Interviewer: The target is a nucleotide pyrophosphohydrolase from Lactobacillaceae: MDNEIIKKLIEFRDEREWSKYHTLKNLAISVNLEASEILEFFQWKDDLENDEKEQISEEIADTLIYLLYMCEKLDVNPNEIILNKIMKNKQRKWEKLENDERCNN

The starting antibody Fv is: VH: QVQLQQSGPELVRPGASVKMSCKASGYTFTSSAMHWVKQRPGQALEWIGMILPGAPYTTLNQKFRGKATLNVDKSSNTAYMQLSSLTSEDSAVYYCARFGLKSAYWGQGTTLTVSS VL: DIQMTQSPASLSASVGETVTITCRASENIYSDLTWYQQKQGKSPQLLVYNADTLAEGVPSRFSGSGSGTQFSLKINSLQPEDFGGYFCQHSYNFLKTFGGGTKLEVK

This is the structural model for those sequences.
């Protein structure tokens, strides 16, 4: 995640004096509400229409923006928490792969 | 409040190994990398590497591969660095550090003296 | 690796003067530059992050500027407590590198 994007998000928030509304609780609620906007595209259909790809991308962006504000609030680097989780998940997959290789030998 | 409390000074002989510690408090230990930095007297800061405690996952400066080993104990919120095959070039102050998005917290430093 | 070139290596100034320290990155690091103050025998203290944002509690006589590959730390109206060491560091990726440092000494 580019720190320049996070810097711009903080500047936008502070220009509007919204930092007092950015409690972890409020940000978590906002993440959920924006994620629900993504679900609405599929409420009664399986596929996106061609003209909906820009709209769903905007909702994806809104969801990501609120998650990044949560990272700022927790003073954590999103790249670090993502990489840490990826490596933790690989450890579980490594254990499964080792068992499969033992069986093949 | 974030604090990084490092272990006390070490005086060791060449060829030995040393293990120093950094106890963290005031933040979620498993969510941030712990960095280690070397500083010889009158010299610039030199990055040794970092460890992501949750996995764990380690990245080292190539200069320190084979020299430094990083570990954590998640139950005590403590990071460890072991330096092996010590020489006089390893005499320095060693810092642990945590870099947030808008913060940087450093330990007080551990002085290592390698002397025959 | 991203190389950080800091200048000058040492600088003499009097209380009340204004000084500027520069840092150059070997490749584009956008605004991902950090400035530290380090007093002799002490650990570094954060002054500026994201190139131009003052850390909490840092006096307004400090200012950071720059983007891309060229960055500056300016100290207006030097105070006695401002003498000491100064370092830049990039925050662009996990592989940190530091500038060579600047010793700011009283004239």
């Amino acid at each position: 995640m580019d720190n320049e994007i996070i810097k711009k998000l903080i500047e936008f928030r502070d220009e509007r004096e919204w930092s007092k509304y950015h409690t972890l609780k409020n940000l978590a609620i906002s993440v959920n509400l924006e994620a629900s906007e993504i679900l609405e595209f599929f409420q009664w259909k399986d596929d996106l229409e061609n003209d909906e790809k820009e709209q769903i991308s905007e909702e994806i962006a809104d969801t990501l923006i609120y998650l990044l504000y949560m990272c700022e609030k927790l003073d954590v680097n999103p790249n670090e928490i993502i990489l840490n989780k990826i490596m933790k998940n690989k450890q579980r997959k490594w254990e499964k792969l080792e068992n499969d290789e033992r069986c093949n030998n | 409040q974030v604090q990084l409390q490092q272990s006390g000074p070490e005086l060791v002989r060449p060829g030995a190994s040393v293990k120093m510690s950094c106890k963290a408090s005031g933040y979620t230990f498993t969510s941030s990398a712990m960095h280690w930095v070397k500083q010889r007297p009158g010299q610039a800061l030199e990055w040794i590497g970092m460890i992501l405690p949750g996995a764990p996952y380690t990245t080292l400066n190539q200069k320190f591969r084979g020299k430094a080993t990083l570990n954590v104990d998640k139950s005590s919120n403590t990071a460890y660095m072991q330096l092996s095959s010590l020489t006089s070039e390893d005499s320095a102050v060693y810092y642990c550090a945590r870099f947030g998005l808008k913060s940087a917290y450093w330990g007080q430093g551990t002085t290592l003296t390698v002397s025959s | 690796d991203i190389q950080m070139t800091q200048s000058p290596a040492s600088l003499s100034a009097s209380v009340g003067e204004t000084v500027t320290i520069t840092c150059r990155a070997s490749e584009n690091i956008y605004s991902d530059l950090t400035w530290y103050q380090q007093k002799q025998g002490k650990s570094p203290q954060l002054l500026v992050y994201n190139a131009d944002t003052l850390a909490e509690g840092v006096p307004s006589r400090f200012s950071g500027s720059g983007s891309g590959t060229q960055f500056s730390l300016k100290i207006n109206s030097l105070q006695p407590e401002d003498f000491g060491g100064y370092f830049c560091q990039h925050s662009y990726n996990f592989l940190k590198t530091f500038g060579g440092g600047t010793k700011l000494e009283v004239k």

How does it sit?

Designer: Structures and binding effects here all come from computation, not measurement. Numbering runs sequentially along each chain. Heavy CDR-H3 meets the target's loop at D75 to N77, heavy CDR-H2 covers the helix from E80 to M87, and the light chain reaches target N3, E4 and K7.

Interviewer: Heavy A33 hydrogen-bonds to target E80, light Y30 grazes E4, and light F94 rests on N79, E80 and L83. Could heavy A33L with light Y30E and F94V tighten the hold?

Designer: No, the predicted hold is far looser. No reliable pose emerges, so the cause is unclear.

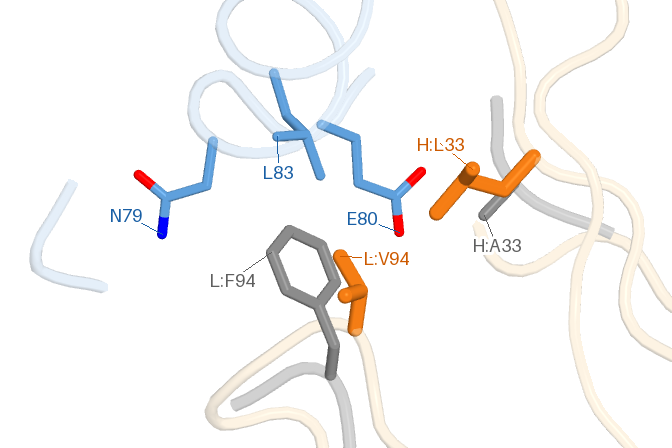
Light F94V and heavy A33L near target N79, E80 and L83, with old side chains gray, new ones orange and target residues blue. Here and below, any dashes link polar atoms that lie close in one sampled model; the description keeps to bonds found in a majority of the models.

Interviewer: Heavy L52 lies against target E80, L83 and N84, heavy G54 hydrogen-bonds to N84, and heavy F99 skims E80. How would heavy L52F, G54L and F99R fare?

Designer: Likely worse than the start. The pose is again uncertain, and no single replacement can be blamed.

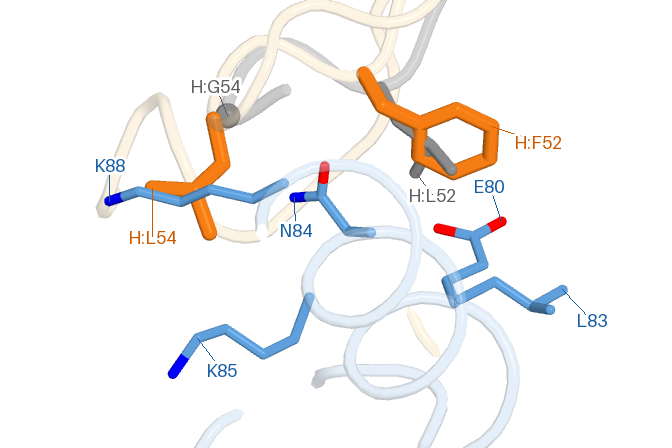
Heavy L52F and G54L near target E80, L83 and N84.

Interviewer: Would heavy L52M and light Y30T, at positions already described, hurt binding?

Designer: No, likely no real effect. Methionine, also hydrophobic, keeps leucine's contacts, and threonine still only grazes target E4.

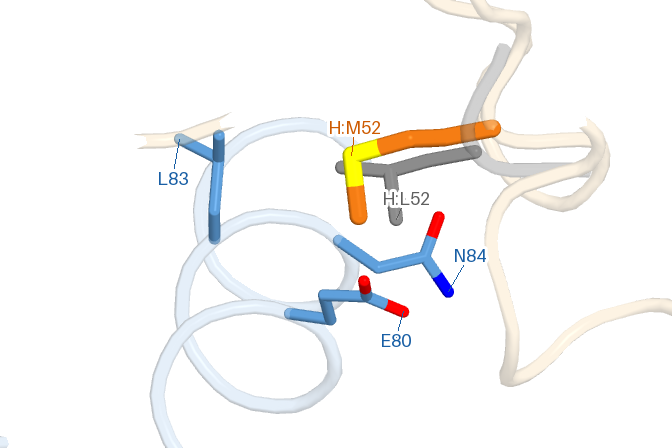
Heavy L52M beside target E80, L83 and N84.

Interviewer: Heavy S32 brushes target V76 and E80, and light N50 hydrogen-bonds to K7. Following heavy S32L and L52F with light N50W, how does binding compare?

Designer: It is predicted to improve, making this the working design. Leucine meets target V76, phenylalanine keeps the same partners, and tryptophan covers I6, K7 and I10 while retaining the hydrogen bond. Burying more hydrophobic surface plausibly helps.

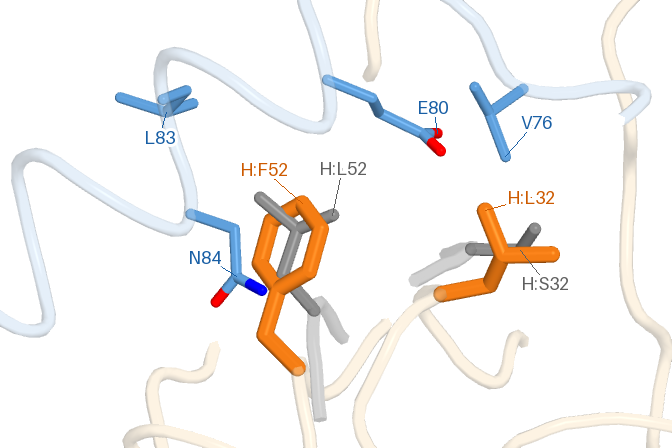
Heavy L52F and S32L near target V76, E80, L83 and N84.

Interviewer: Heavy T28 has no steady contact, heavy Y57 touches target M87, and heavy L101 nestles among I6, E72, D75 and V76. Do heavy T28I, Y57H and L101V leave binding unchanged?

Designer: No, predicted binding goes down. Isoleucine finds no partner and histidine keeps target M87, but valine loses I6 and E72, perhaps being too short.

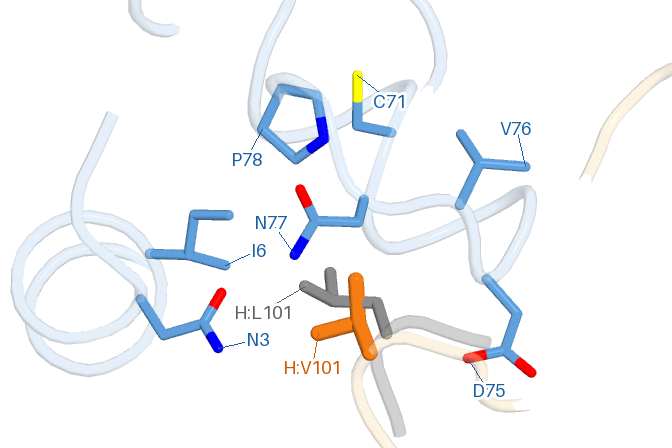
Heavy L101V near target I6, D75, V76 and N77.

Interviewer: Heavy G100 skims target D75, and light S91 skims N3. Could heavy G100A and light S91D give a tighter hold?

Designer: Yes, in the prediction, and both join the working design. Alanine's methyl may fill a gap against target D75, while the aspartate has no steady partner. Some neighbouring contacts vanish, so the explanation is incomplete.

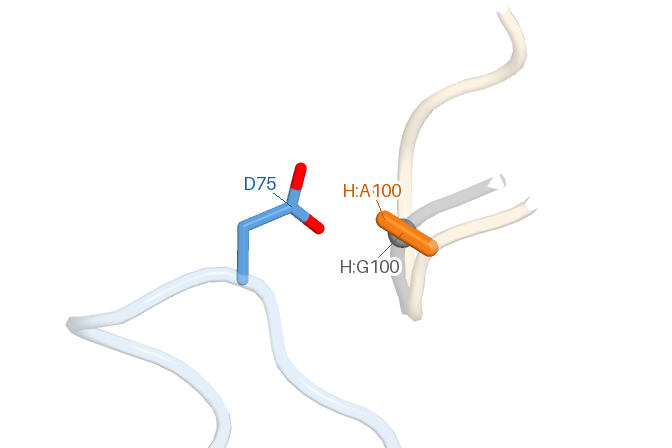
Heavy G100A beside target D75.

Interviewer: Heavy G54 now brushes target N84 and K88, heavy S103 hydrogen-bonds to D75, and light D32 to N3. How would heavy G54M and S103D with light D32A fare?

Designer: Likely worse than the working design. Methionine reaches target K88, but both hydrogen bonds go, and the new aspartate probably repels D75.

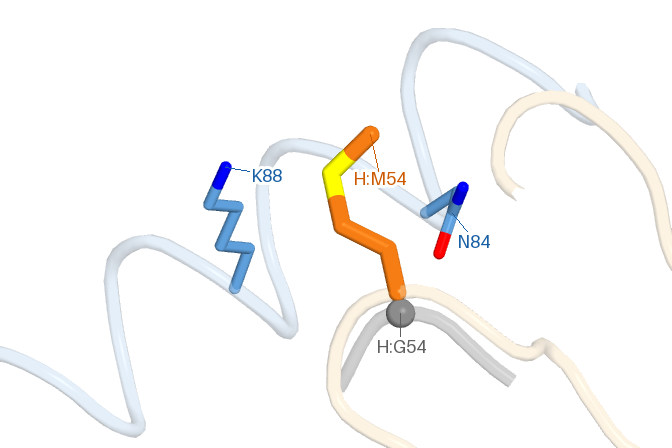
Heavy G54M near target N84 and K88.

Interviewer: Light D52 forms a salt bridge with target K7. Would light D52H hurt, together with light D32T at the N3 contact?

Designer: Yes, they are predicted to hurt badly. Histidine offers target K7 only a hydrogen bond, and threonine touches N3 without one. Either loss could matter.

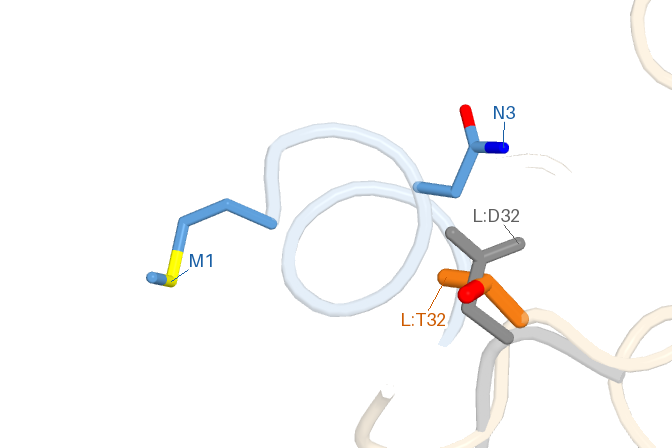
Light D32T near target M1 and N3.

Interviewer: Returning to those contacts at target L83, I6 and N3, how does binding compare following heavy F52Y and L101D with light D32S?

Designer: It is modelled as far worse, with no dependable pose. One suspect is placing aspartate beside the target's acidic E72 and D75.

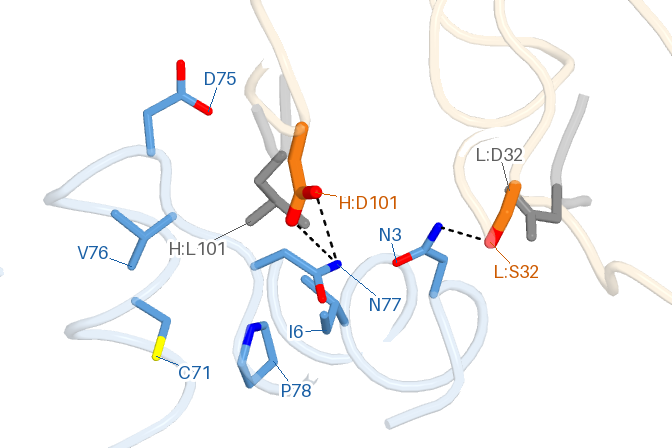
Heavy L101D and light D32S near target N3, I6 and D75.

Interviewer: Heavy P56 has a backbone hydrogen bond with target Q91, and heavy Y57 touches M87. Do heavy P56L and Y57I leave binding unchanged?

Designer: No, computed binding falls. Isoleucine keeps target M87, but leucine loses Q91. Proline's rigidity may help shape this loop.

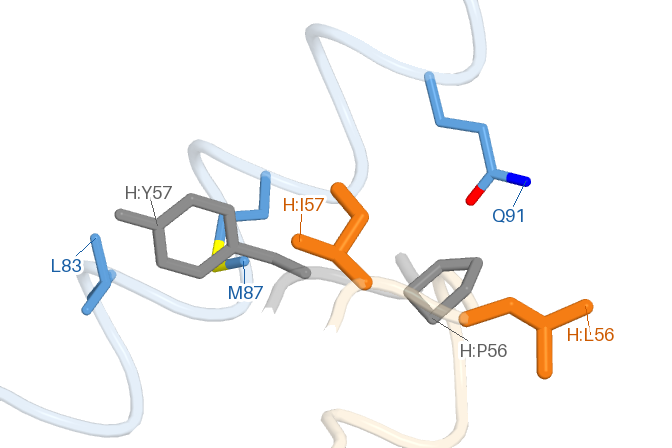
Heavy Y57I and P56L near target L83, M87 and Q91.

Interviewer: Heavy S31 grazes target I81 and N84, heavy R98 grazes D75, and light Y30 grazes D2 and E4. Could heavy S31K and R98Y with light Y30E tighten the hold?

Designer: No, the predicted hold stays similar. The lysine position gains a backbone hydrogen bond with target N84 and tyrosine stays marginal. Glutamate approaches acidic D2 and E4, possibly offsetting any gain.

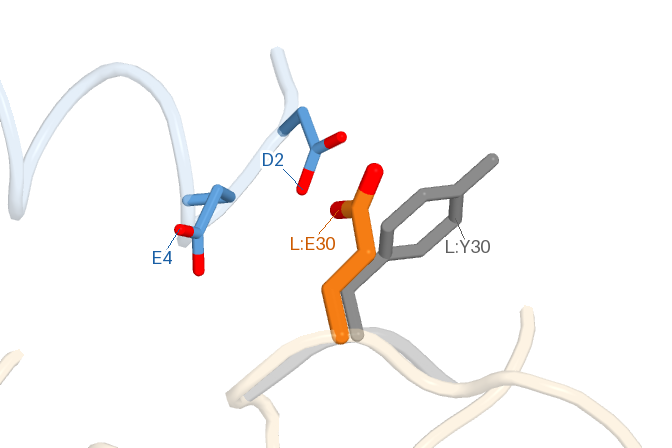
Light Y30E near target D2 and E4.

Interviewer: Heavy P53 and light Y92 lack steady contacts, and heavy G54 brushes target N84 and K88. How would heavy P53L and G54Q with light Y92H fare?

Designer: Likely better, so all three enter the working design. None makes a firm contact. Heavy L32 now engages target E80 while other hydrogen bonds disappear, so the benefit may be indirect.

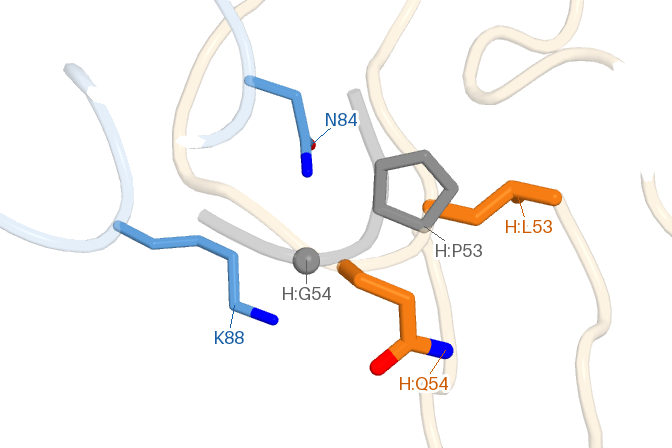
Heavy G54Q and P53L near target N84 and K88.

Interviewer: Heavy A55 leans on target N84, and light D52 pairs with K7. Would heavy A55L and light D52I hurt?

Designer: Yes, they are predicted to. Leucine meets target M87, heavy P56 loses its contacts, and isoleucine abandons K7. The missing salt bridge is again a plausible cause.

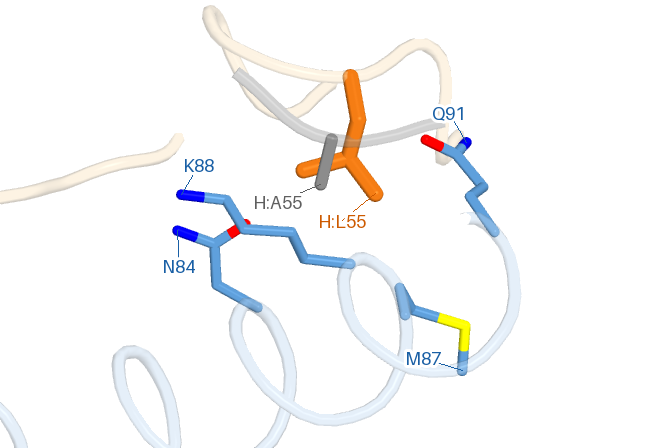
Heavy A55L near target N84, M87 and Q91.

Interviewer: Heavy F52 and light F94 both cover target E80 and L83, and light D91 skims N3. How does binding compare following heavy F52M with light D91Y and F94N?

Designer: It is expected to be comparable. Methionine keeps target E80 and N84, tyrosine grazes N77, and asparagine only brushes L83. New contacts elsewhere, at V76 and E4, may compensate.

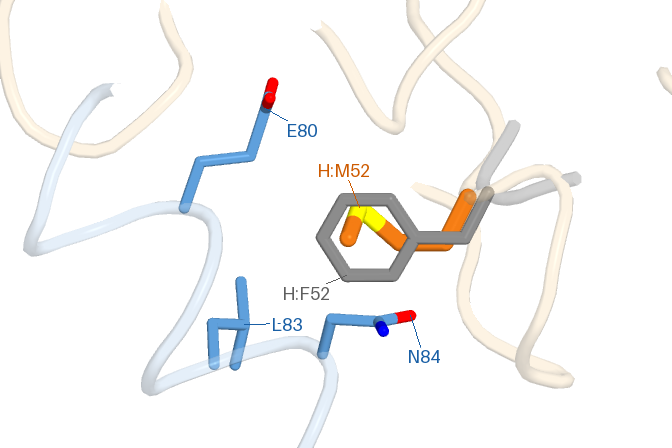
Heavy F52M beside target E80, L83 and N84.

Interviewer: Heavy A33 now just grazes target E80, and light L95 has no steady partner. Do heavy A33G and light L95R leave binding unchanged?

Designer: No, predicted binding goes up, and the working design takes both. Glycine restores the backbone hydrogen bond to target E80, and heavy R98 gains a salt bridge there. Removing the methyl may make room, though the new arginine could contribute despite lacking a steady contact.

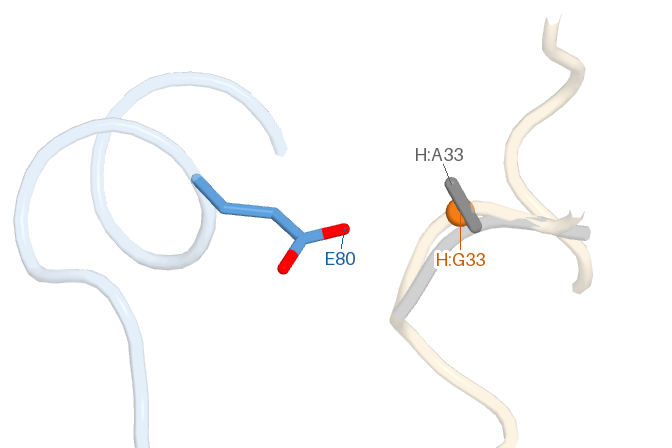
Heavy A33G beside target E80.

Interviewer: Heavy L32 rests on target E80, and heavy Y57 on L83 and M87. Could heavy L32I and Y57T strengthen the hold?

Designer: No, the modelled hold is looser. Isoleucine keeps target E80, but threonine loses L83, and heavy P56 and R98 lose contacts too. Tyrosine's reach probably matters.

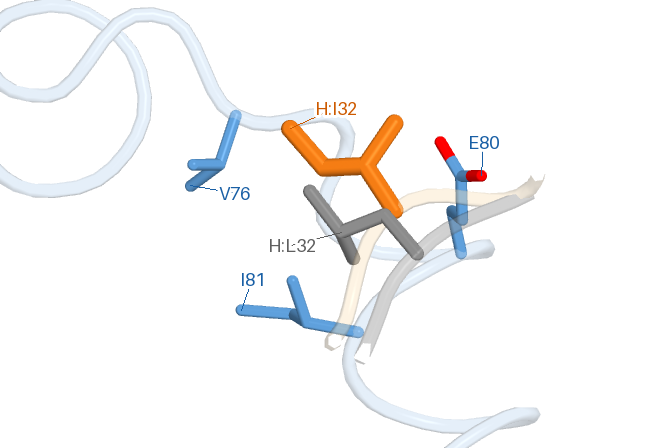
Heavy L32I near target V76, E80 and I81.

Interviewer: How would heavy F52K and S103T fare, replacing the ring on target E80, L83 and N84 and the hydroxyl at D75?

Designer: Likely far worse. Threonine keeps its hydrogen bond, and lysine bonds to target E80 and N84. Yet L83 loses both heavy-chain partners, suggesting that a salt bridge cannot replace hydrophobic cover here.

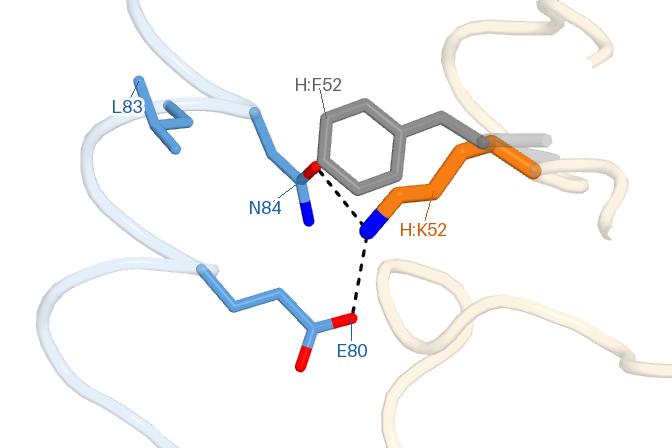
Heavy F52K beside target E80, L83 and N84.

Interviewer: Would heavy A55V and light D32N hurt, at the contacts with target N84 and N3?

Designer: No, likely no real effect. Asparagine keeps the hydrogen bond, so charge seems dispensable there. Valine adds target M87 and K88, but other contacts go, including heavy R98's salt bridge.

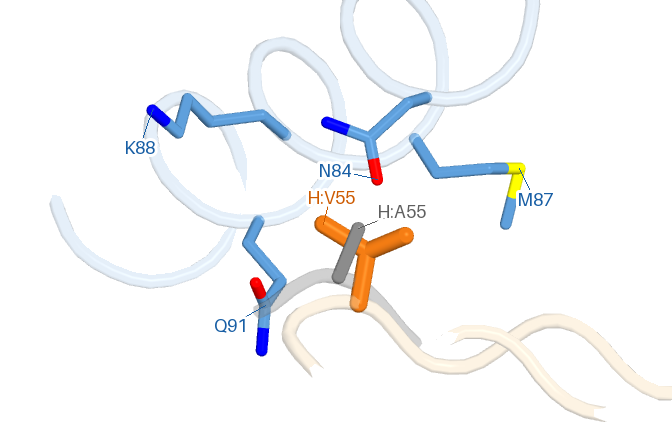
Heavy A55V near target N84, M87 and K88.

Interviewer: Which design comes out best?

Designer: The working design, predicted to bind far better than the start, with a confidently modelled interface. It carries heavy S32L, A33G, L52F, P53L, G54Q and G100A, and light N50W, S91D, Y92H and L95R.

Its sequence is: VH: QVQLQQSGPELVRPGASVKMSCKASGYTFTSLGMHWVKQRPGQALEWIGMIFLQAPYTTLNQKFRGKATLNVDKSSNTAYMQLSSLTSEDSAVYYCARFALKSAYWGQGTTLTVSS VL: DIQMTQSPASLSASVGETVTITCRASENIYSDLTWYQQKQGKSPQLLVYWADTLAEGVPSRFSGSGSGTQFSLKINSLQPEDFGGYFCQHDHNFRKTFGGGTKLEVK

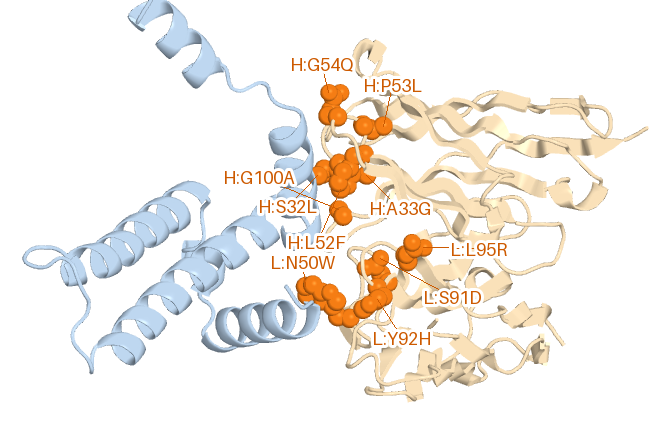
The final complex, with the target pale blue, the binder pale orange and changed side chains as orange spheres.

Interviewer: What does this target want from a binder?

Designer: Replacements come in groups, so individual credit is tentative. Along the target's helix from E80 to Q91, the predictions favor leucine at heavy 32, glycine at heavy 33, a hydrophobic side chain at heavy 52, and keeping heavy P56 and Y57. Around target D75, they favor heavy A100, L101 and K102, with a hydroxyl at heavy 103. Near the target's N-terminus, they favor light W50 over I6 and K7, light D52 pairing with K7, and aspartate or asparagine at light 32 for N3. They disfavor acids beside target D75, lysine at heavy 52, shortening heavy L101 or Y57, and giving up the salt bridge to target K7.